Target, a DUF3990 domain-containing protein: MKLYHGSPQNLKVLKPKLAKGETDFENKKAIFLTDNFNQAALYALGKSLKGKTDFALPPEKLMIVGDYEPAKEGYVYEVDVEAKKGDNYQYAYFSPIRIFKKILIKYEDYLDKIIWVRTKEELFKLCLKKRNLITIKPK

Starting antibody Fv: VH: EVQLVESGGGLVQPGGSLRLSCAASEFKLRGYFMSWVRQAPGKGLEWVSVINPNGNTDYADSVKGRFTISRDNSKNTLYLQMNSLRAEDTGVYYCARRRSGSFAYWGQGTLVTVSS VL: DIQMTQSPSSLSASVGDRVTITCQASQDIKNKLNWYQQKPGKAPKLLIFDATSLKTGVPSRFSASGSGTDFTFTISSLQPEDIATYYCHQDDSSSHTFGQGTRLEIK

This is the structural model for those sequences.
């Protein structure tokens, strides 16, 4: 099945990594994938916010707390694998993946999908209103 | 290369108004946190205002209610409407683009003099 | 507003000297502190962001340290072209504030 992985890094291979998250699905050494291209693209741009501020990736949106800009560029990697379906739009794959296709993502093409809020409380209010949102918190 | 060019400064009487412009090139102004920062003669830097990509604005207390930041995305131009000007508003006004909280790009400034 | 206090307000030093400027915030601002150089008649230039990170193209003689409330900016070996006023700037609150500046002169 055709799935997508967003990253700010220019990669030749996707490798499983341990990530700490809010679900058991996210606590395994894995490559996280989505069937939603724009979700992968927004993650590629927003990953650089990790450690700088709070942000969330609800469906088709990137929400950012405070005066922070995501990356100017990133990449979406298209892969064709059979992956374990997780919560929301997430899939997990537990072995390295050779890149099938790499697509350059530009920040300025995604401006209509990016929302800035003033506080973490505002972020959570918007997340609850939309429901089924995935919150990616800084370390 | 990113360029920011301010204009519209000049001499104005107390209580008067001016509109400053900042023409941006090599980037879409809409996509960035844009700020005005001013500097009184012989003094330090003072943040004045910000507009974010969503169009939300904020102001320093010293100018709140008198100054309005805005933009025209079709002209790629930032504005500062300054009303009810006071002598303490005298200074060089810089247009600045933010990057992760800092002011990475600056124009060369435009001088505003408020004097009778 | 978060008050930013720079020390000293002016400084005179010889070429080759180590120069230190300090900046103190009135509350914890984490690492959200930036340093700028402004030469006479010119716009400010960003040198250091996130308290310690040197902007690309800035000479390695410039460095900075600190977190929380106490921050230090250092020029390891002063050069003639470093004559300028230096500002710290906090970006932790929406009301960005600058230190009052440190004027640096060569003896």
């Amino acid at each position: 099945m055709k799935l997508y992985h967003g990253s700010p890094q220019n990669l030749k291979v996707l490798k499983p990594k341990l990530a700490k998250g809010e679900t058991d699905f996210e606590n395994k050494k894995a490559i996280f994938l989505t069937d939603n291209f724009n979700q992968a693209a927004l993650y590629a741009l927003g990953k650089s916010l990790k450690g700088k501020t709070d942000f969330a990736l609800p469906p088709e949106k990137l929400m950012i707390v405070g005066d922070y800009e995501p990356a100017k560029e990133g990449y979406v990697y298209e892969v064709d694998v059979e992956a374990k379906k997780g919560d929301n739009y997430q899939y997990a794959y537990f072995s390295p993946i050779r890149i099938f296709k790499k697509i350059l993502i530009k920040y300025e093409d995604y401006l209509d999908k990016i929302i800035w809020v003033r506080t973490k409380e505002e972020l959570f209010k918007l997340c609850l209103k939309k429901r089924n949102l995935i919150t990616i918190k800084p370390k | 290369e990113v360029q920011l060019v301010e204009s519209g400064g000049g001499l104005v009487q107390p209580g008067g108004s001016l509109r400053l412009s900042c023409a941006a090139s090599e980037f879409k102004l809409r996509g960035y946190f844009m700020s005005w920062v001013r500097q009184a003669p012989g003094k330090g830097l003072e943040w004045v205002s910000v507009i974010n990509p969503n169009g939300n604005t904020d102001y320093a207390d010293s100018v709140k209610g008198r100054f309005t930041i805005s933009r025209d995305n079709s002209k790629n131009t930032l504005y500062l409407q300054m009303n009810s000007l006071r002598a303490e508003d005298t200074g060089v006004y810089y247009c600045a683009r933010r990057r992760s909280g800092s002011f990475a790009y600056w124009g060369q400034g435009t001088l505003v003099t408020v004097s009778s | 507003d978060i008050q930013m206090t720079q020390s000293p307000s002016s400084l005179s030093a010889s070429v080759g000297d180590r120069v230190t400027i300090t900046c103190q915030a009135s509350q914890d601002i984490k690492n959200k502190l930036n340093w700028y150089q402004q030469k006479p008649g010119k716009a400010p230039k960003l040198l250091i962001f996130d308290a310690t990170s040197l902007k690309t193209g800035v000479p390695s003689r410039f460095s900075a340290s600190g977190s929380g409330t106490d921050f230090t900016f250092t020029i390891s070996s002063l050069q003639p072209e470093d004559i300028a006023t230096y500002y710290c700037h906090q970006d932790d609150s929406s009301s960005h504030t600058f230190g009052q500046g440190t004027r640096l002169e060569i003896k």

Binder residues carry HC or LC for the heavy or light chain and are numbered sequentially along each; unprefixed residues are the target's. The site combines a loop bearing Asp67, Tyr68 and Glu69, the helical residues Tyr107, Glu108 and Leu111, and a strand running through Trp116. All complexes are computer models, and all binding outcomes are predictions drawn from them rather than measurements.

## Round 1: HC F33K

HC Phe33, in CDR-H1, rests against Asp67 and Trp116. With lysine there, the design ranks worse than the start. The lysine forms a salt bridge to Asp67 but leaves Trp116, and the pose shifts, suggesting that a charge pair cannot replace the ring's packing.

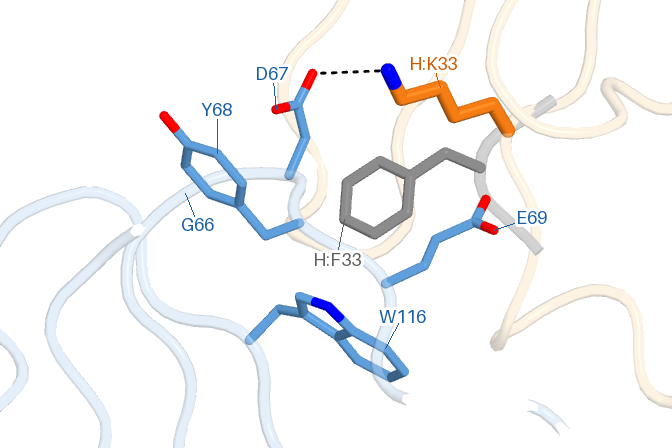
HC F33K near Asp67 and Trp116, with the old side chain gray, the new one orange and target residues blue. These views use one predicted model apiece and draw its polar contacts as dashes; the discussion ignores those that don't recur across predictions.

## Round 2: HC G31D

The backbone of HC Gly31 hydrogen-bonds to Tyr107. Aspartate ranks far worse than the start, and the model finds no reliable placement for the binder. Repulsion from nearby Glu108 is a plausible cause.

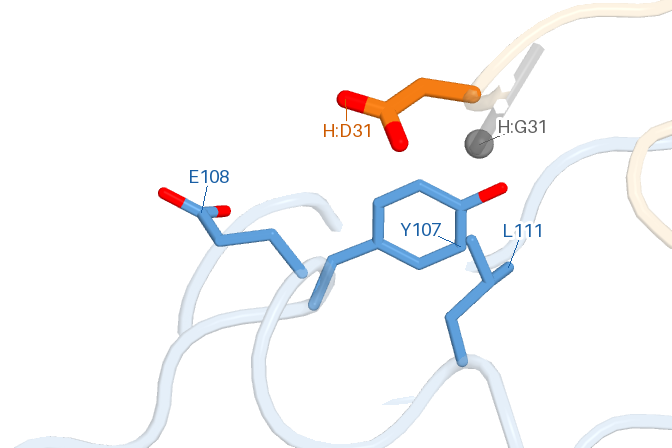
HC G31D beside Tyr107, Glu108 and Leu111.

## Round 3: HC P53D and HC N56T

In CDR-H2, HC Pro53 lies against Trp116, which HC Asn56 only grazes. The double mutant ranks far worse than the start and yields no trustworthy complex. A carboxylate may suit this hydrophobic surface poorly, though either mutation could be responsible.

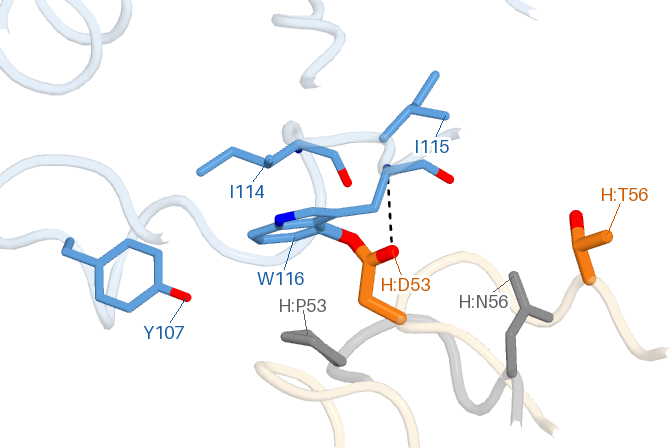
HC P53D and HC N56T near Tyr107, Ile114 and Trp116.

## Round 4: HC G31L and HC R98M

HC Gly31 offers Tyr107 only its backbone, while HC Arg98 in CDR-H3 packs and forms a salt bridge with Asp67. Together the mutations rank better, and this design becomes the current lead.

The leucine keeps the backbone bond and adds packing against Tyr107 and Glu108. The methionine still touches Asp67, without the charge pair. Nearby, HC Lys28 gains a salt bridge to Glu108, while HC Arg30 loses one to Asp112. Fuller coverage of the helix may explain the gain, but neither mutation is tested alone.

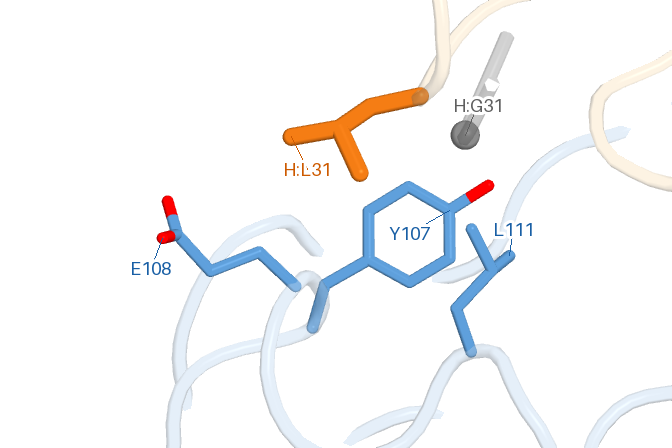
HC G31L beside Tyr107, Glu108 and Leu111.

## Round 5: HC F33Q and LC S94Y

HC Phe33 still spans Asp67 and Trp116, whereas LC Ser94 in CDR-L3 has no lasting target contact. This pair ranks far worse than the current lead, with no dependable binding mode. Losing the ring is the likelier cause, given round 1, although the tyrosine may contribute.

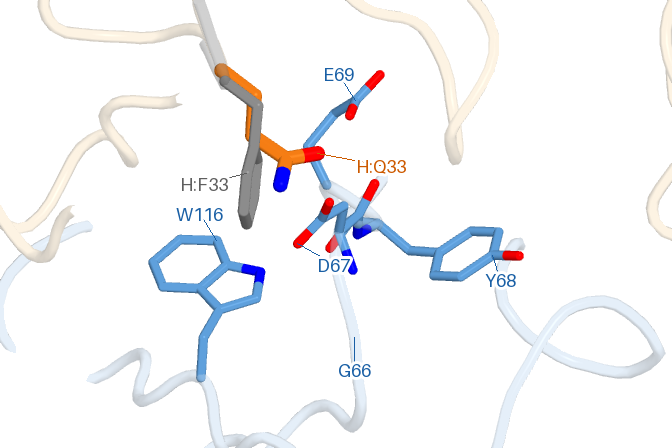
HC F33Q laid onto the earlier design's pose, near Asp67 and Trp116.

## Round 6: LC K32Y

In the current lead, LC Lys32 of CDR-L1 hydrogen-bonds to the backbone of Lys52. Tyrosine ranks far worse, leaving the binder's position uncertain. A rigid ring may not fit where the flexible lysine reaches.

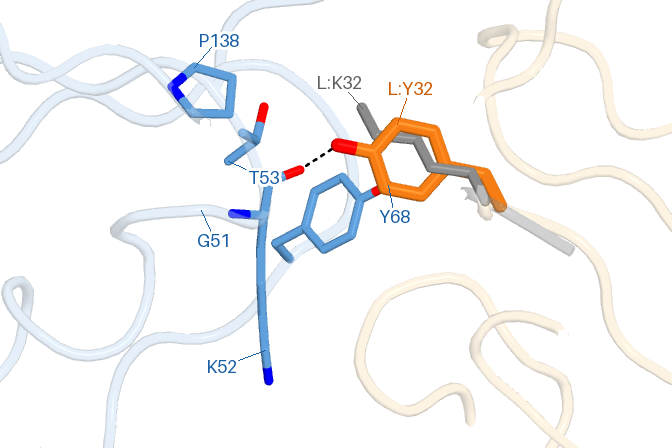
LC K32Y near Lys52 and Tyr68.

## Round 7: HC N52I

HC Asn52 only brushes Trp116. Changing it to isoleucine gives a design that ranks far worse and cannot be placed reliably. So slight a contact does not explain this; the asparagine may help shape CDR-H2.

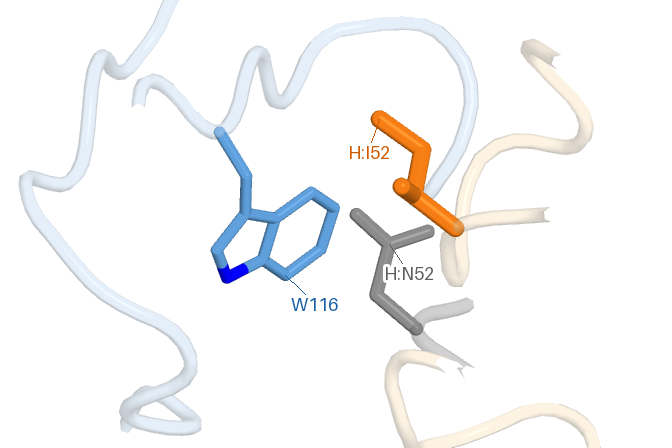
HC N52I beside Trp116.

## Round 8: HC R99E

HC Arg99 in CDR-H3 makes marginal contact with Glu69. The charge reversal ranks better and joins the current lead. Glutamate is just as peripheral, but HC Tyr32 now meets Lys72, and HC Asn54 regains a hydrogen bond to the Trp116 backbone that disappears in round 4. The benefit is probably indirect, since approaching Glu69 with another acid would not explain it.

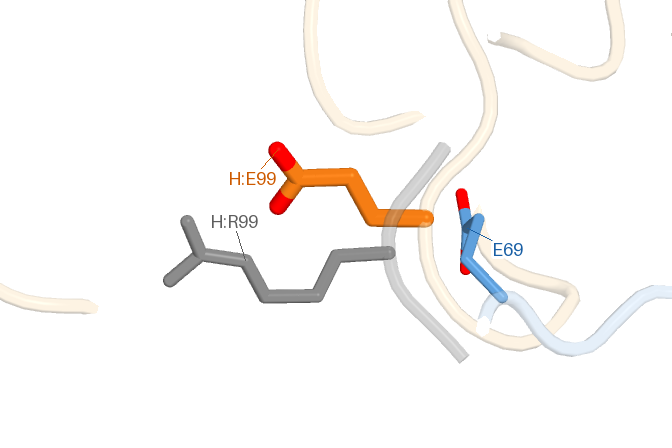
HC R99E near Glu69.

## Round 9: HC M98Y

HC Met98, carried from round 4, sits against Asp67. Tyrosine in its place ranks worse. It touches the same residue, but the backbone hydrogen bond between HC Gly101 and Asp67 is lost, suggesting that the ring nudges CDR-H3 out of position.

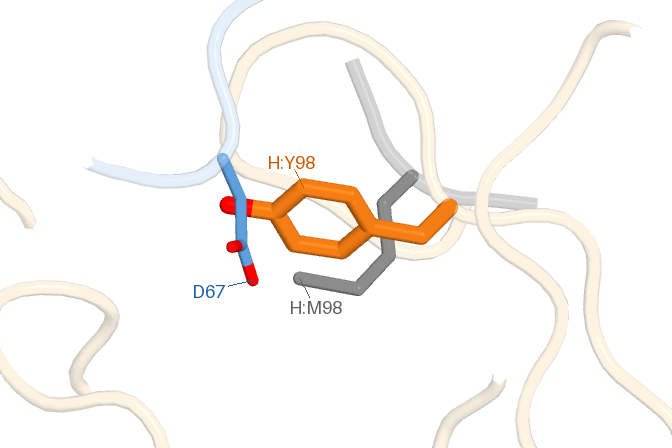
HC M98Y beside Asp67.

## Round 10: HC P53L

HC Pro53 now nestles against both Leu111 and Trp116. The leucine variant ranks far worse. Although it also reaches Tyr107, HC Lys28 loses its salt bridge and HC Asn54 its bond to the Trp116 backbone. Proline's compact, rigid shape probably matters more than added hydrophobic surface, which also fits round 3.

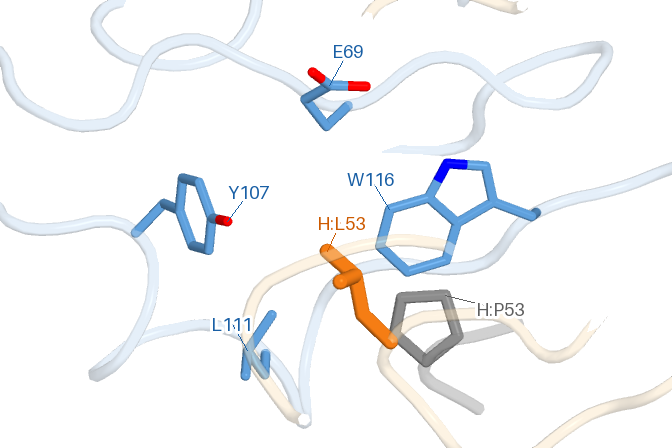
HC P53L among Tyr107, Leu111 and Trp116.

## Round 11: LC D91H

LC Asp91 in CDR-L3 hydrogen-bonds to Tyr68. With histidine, the design ranks far better and becomes the current lead. The ring packs against Asp67 and Tyr68 and hydrogen-bonds to Asp67. The likely advantage is that an acid beside an acidic loop gives way to a hydrogen-bond donor with a flat packing face.

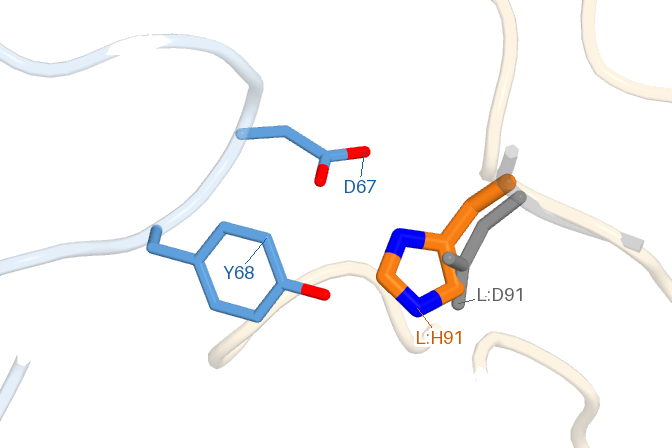
LC D91H beside Asp67 and Tyr68.

## Round 12: HC K28Y and HC F33I

HC Lys28 pairs with Glu108, and HC Phe33 contacts Asp67 and Trp116. Mutating both ranks far worse than the current lead. The tyrosine finds no stable partner. The isoleucine keeps the ring's partners and adds Tyr68, but CDR-H2 loses contacts with Leu111, the Trp116 backbone and Arg118. The missing salt bridge and the altered packing could both contribute.

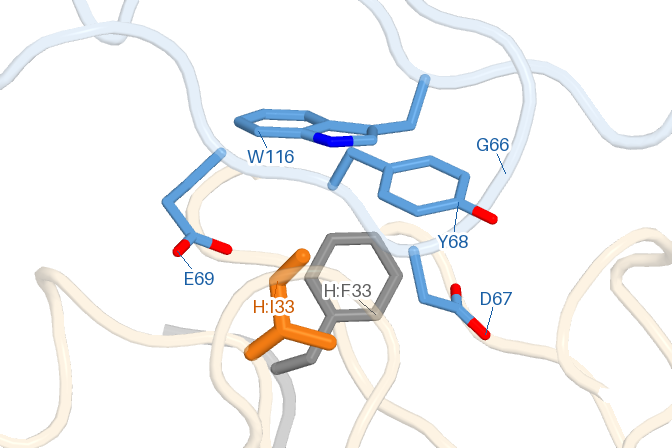
HC F33I near Asp67, Tyr68 and Trp116.

## Round 13: HC R30S

HC Arg30 now only skims Glu108 and Leu111. Serine leaves the ranking about unchanged and is not carried forward. It retains a faint contact with Leu111, so the long, charged side chain apparently adds little.

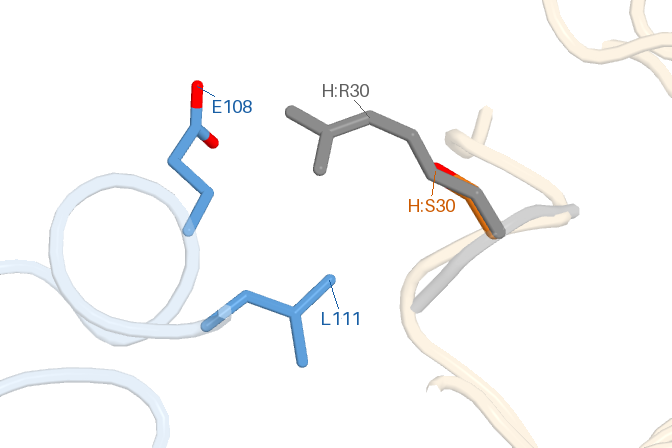
HC R30S near Glu108 and Leu111.

## Round 14: HC Y32F and HC G101P

HC Tyr32 leans on Lys72, and HC Gly101 bonds backbone to backbone with Asp67. The combination ranks worse. Phenylalanine preserves the Lys72 contact, while proline meets Tyr68 but lacks the amide hydrogen to donate a backbone bond. LC His91 also loses its bond to Asp67, and HC Asp58 its salt bridge to Arg118. Proline is the likelier cause, though it is not tested separately.

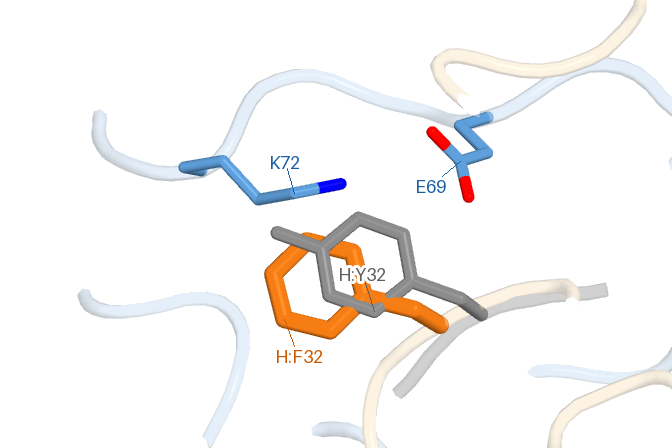
HC Y32F near Glu69 and Lys72.

## Round 15: HC S100P

HC Ser100 touches Tyr68 and hydrogen-bonds through its backbone to Glu69. Proline here ranks far worse. Tyr68 packing survives, but the Glu69 bond goes, HC Gly101 bonds differently to Asp67, and CDR-H2 loses hydrogen bonds. CDR-H3 seems to need a free amide and an unconstrained backbone at this position.

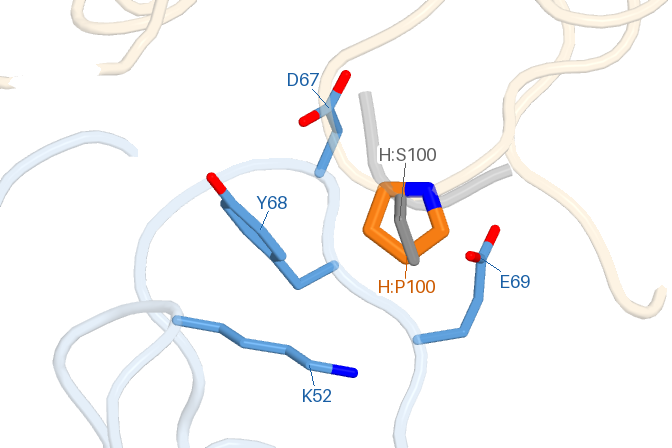
HC S100P near Asp67, Tyr68 and Glu69.

## The final design and what the target wants

The best design is that of round 11, combining HC G31L, HC R98M, HC R99E and LC D91H. It ranks far better than the start, and its interface is predicted with confidence.

Final sequence: VH: EVQLVESGGGLVQPGGSLRLSCAASEFKLRLYFMSWVRQAPGKGLEWVSVINPNGNTDYADSVKGRFTISRDNSKNTLYLQMNSLRAEDTGVYYCARMESGSFAYWGQGTLVTVSS VL: DIQMTQSPSSLSASVGDRVTITCQASQDIKNKLNWYQQKPGKAPKLLIFDATSLKTGVPSRFSASGSGTDFTFTISSLQPEDIATYYCHQHDSSSHTFGQGTRLEIK

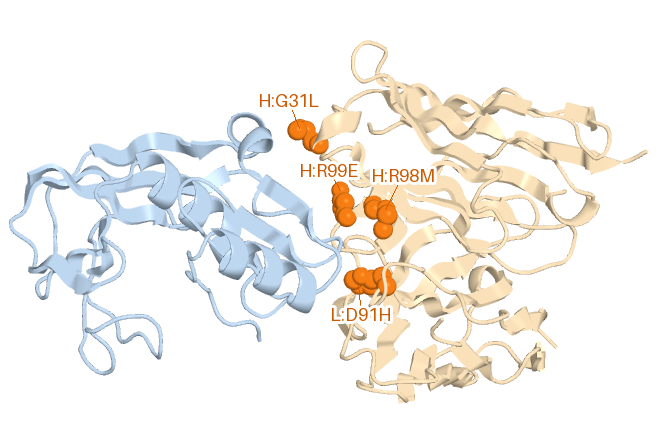
The final complex, with the target pale blue, the binder pale orange and mutated side chains as orange spheres.

At the loop from Asp67 to Glu69, the predictions favor a ring that can donate a hydrogen bond, as LC His91 does, alongside backbone bonds from HC Ser100 and HC Gly101. They prefer flexible side chains to tyrosine at HC 98 and LC 32. Around Trp116 they favor aromatic HC Phe33, compact HC Pro53 and polar HC Asn52, with HC Asn54 bonding to the strand and HC Asp58 pairing with Arg118.

On the helix, the favored design has hydrophobic HC Leu31 and positive HC Lys28, though neither contribution is isolated. At the margins, HC 99 prefers glutamate to arginine, and HC 30 tolerates serine. The predictions argue against aspartate at HC 31, proline at HC 100 and probably HC 101, and trading HC Phe33 or HC Pro53 for side chains that merely touch more of the target.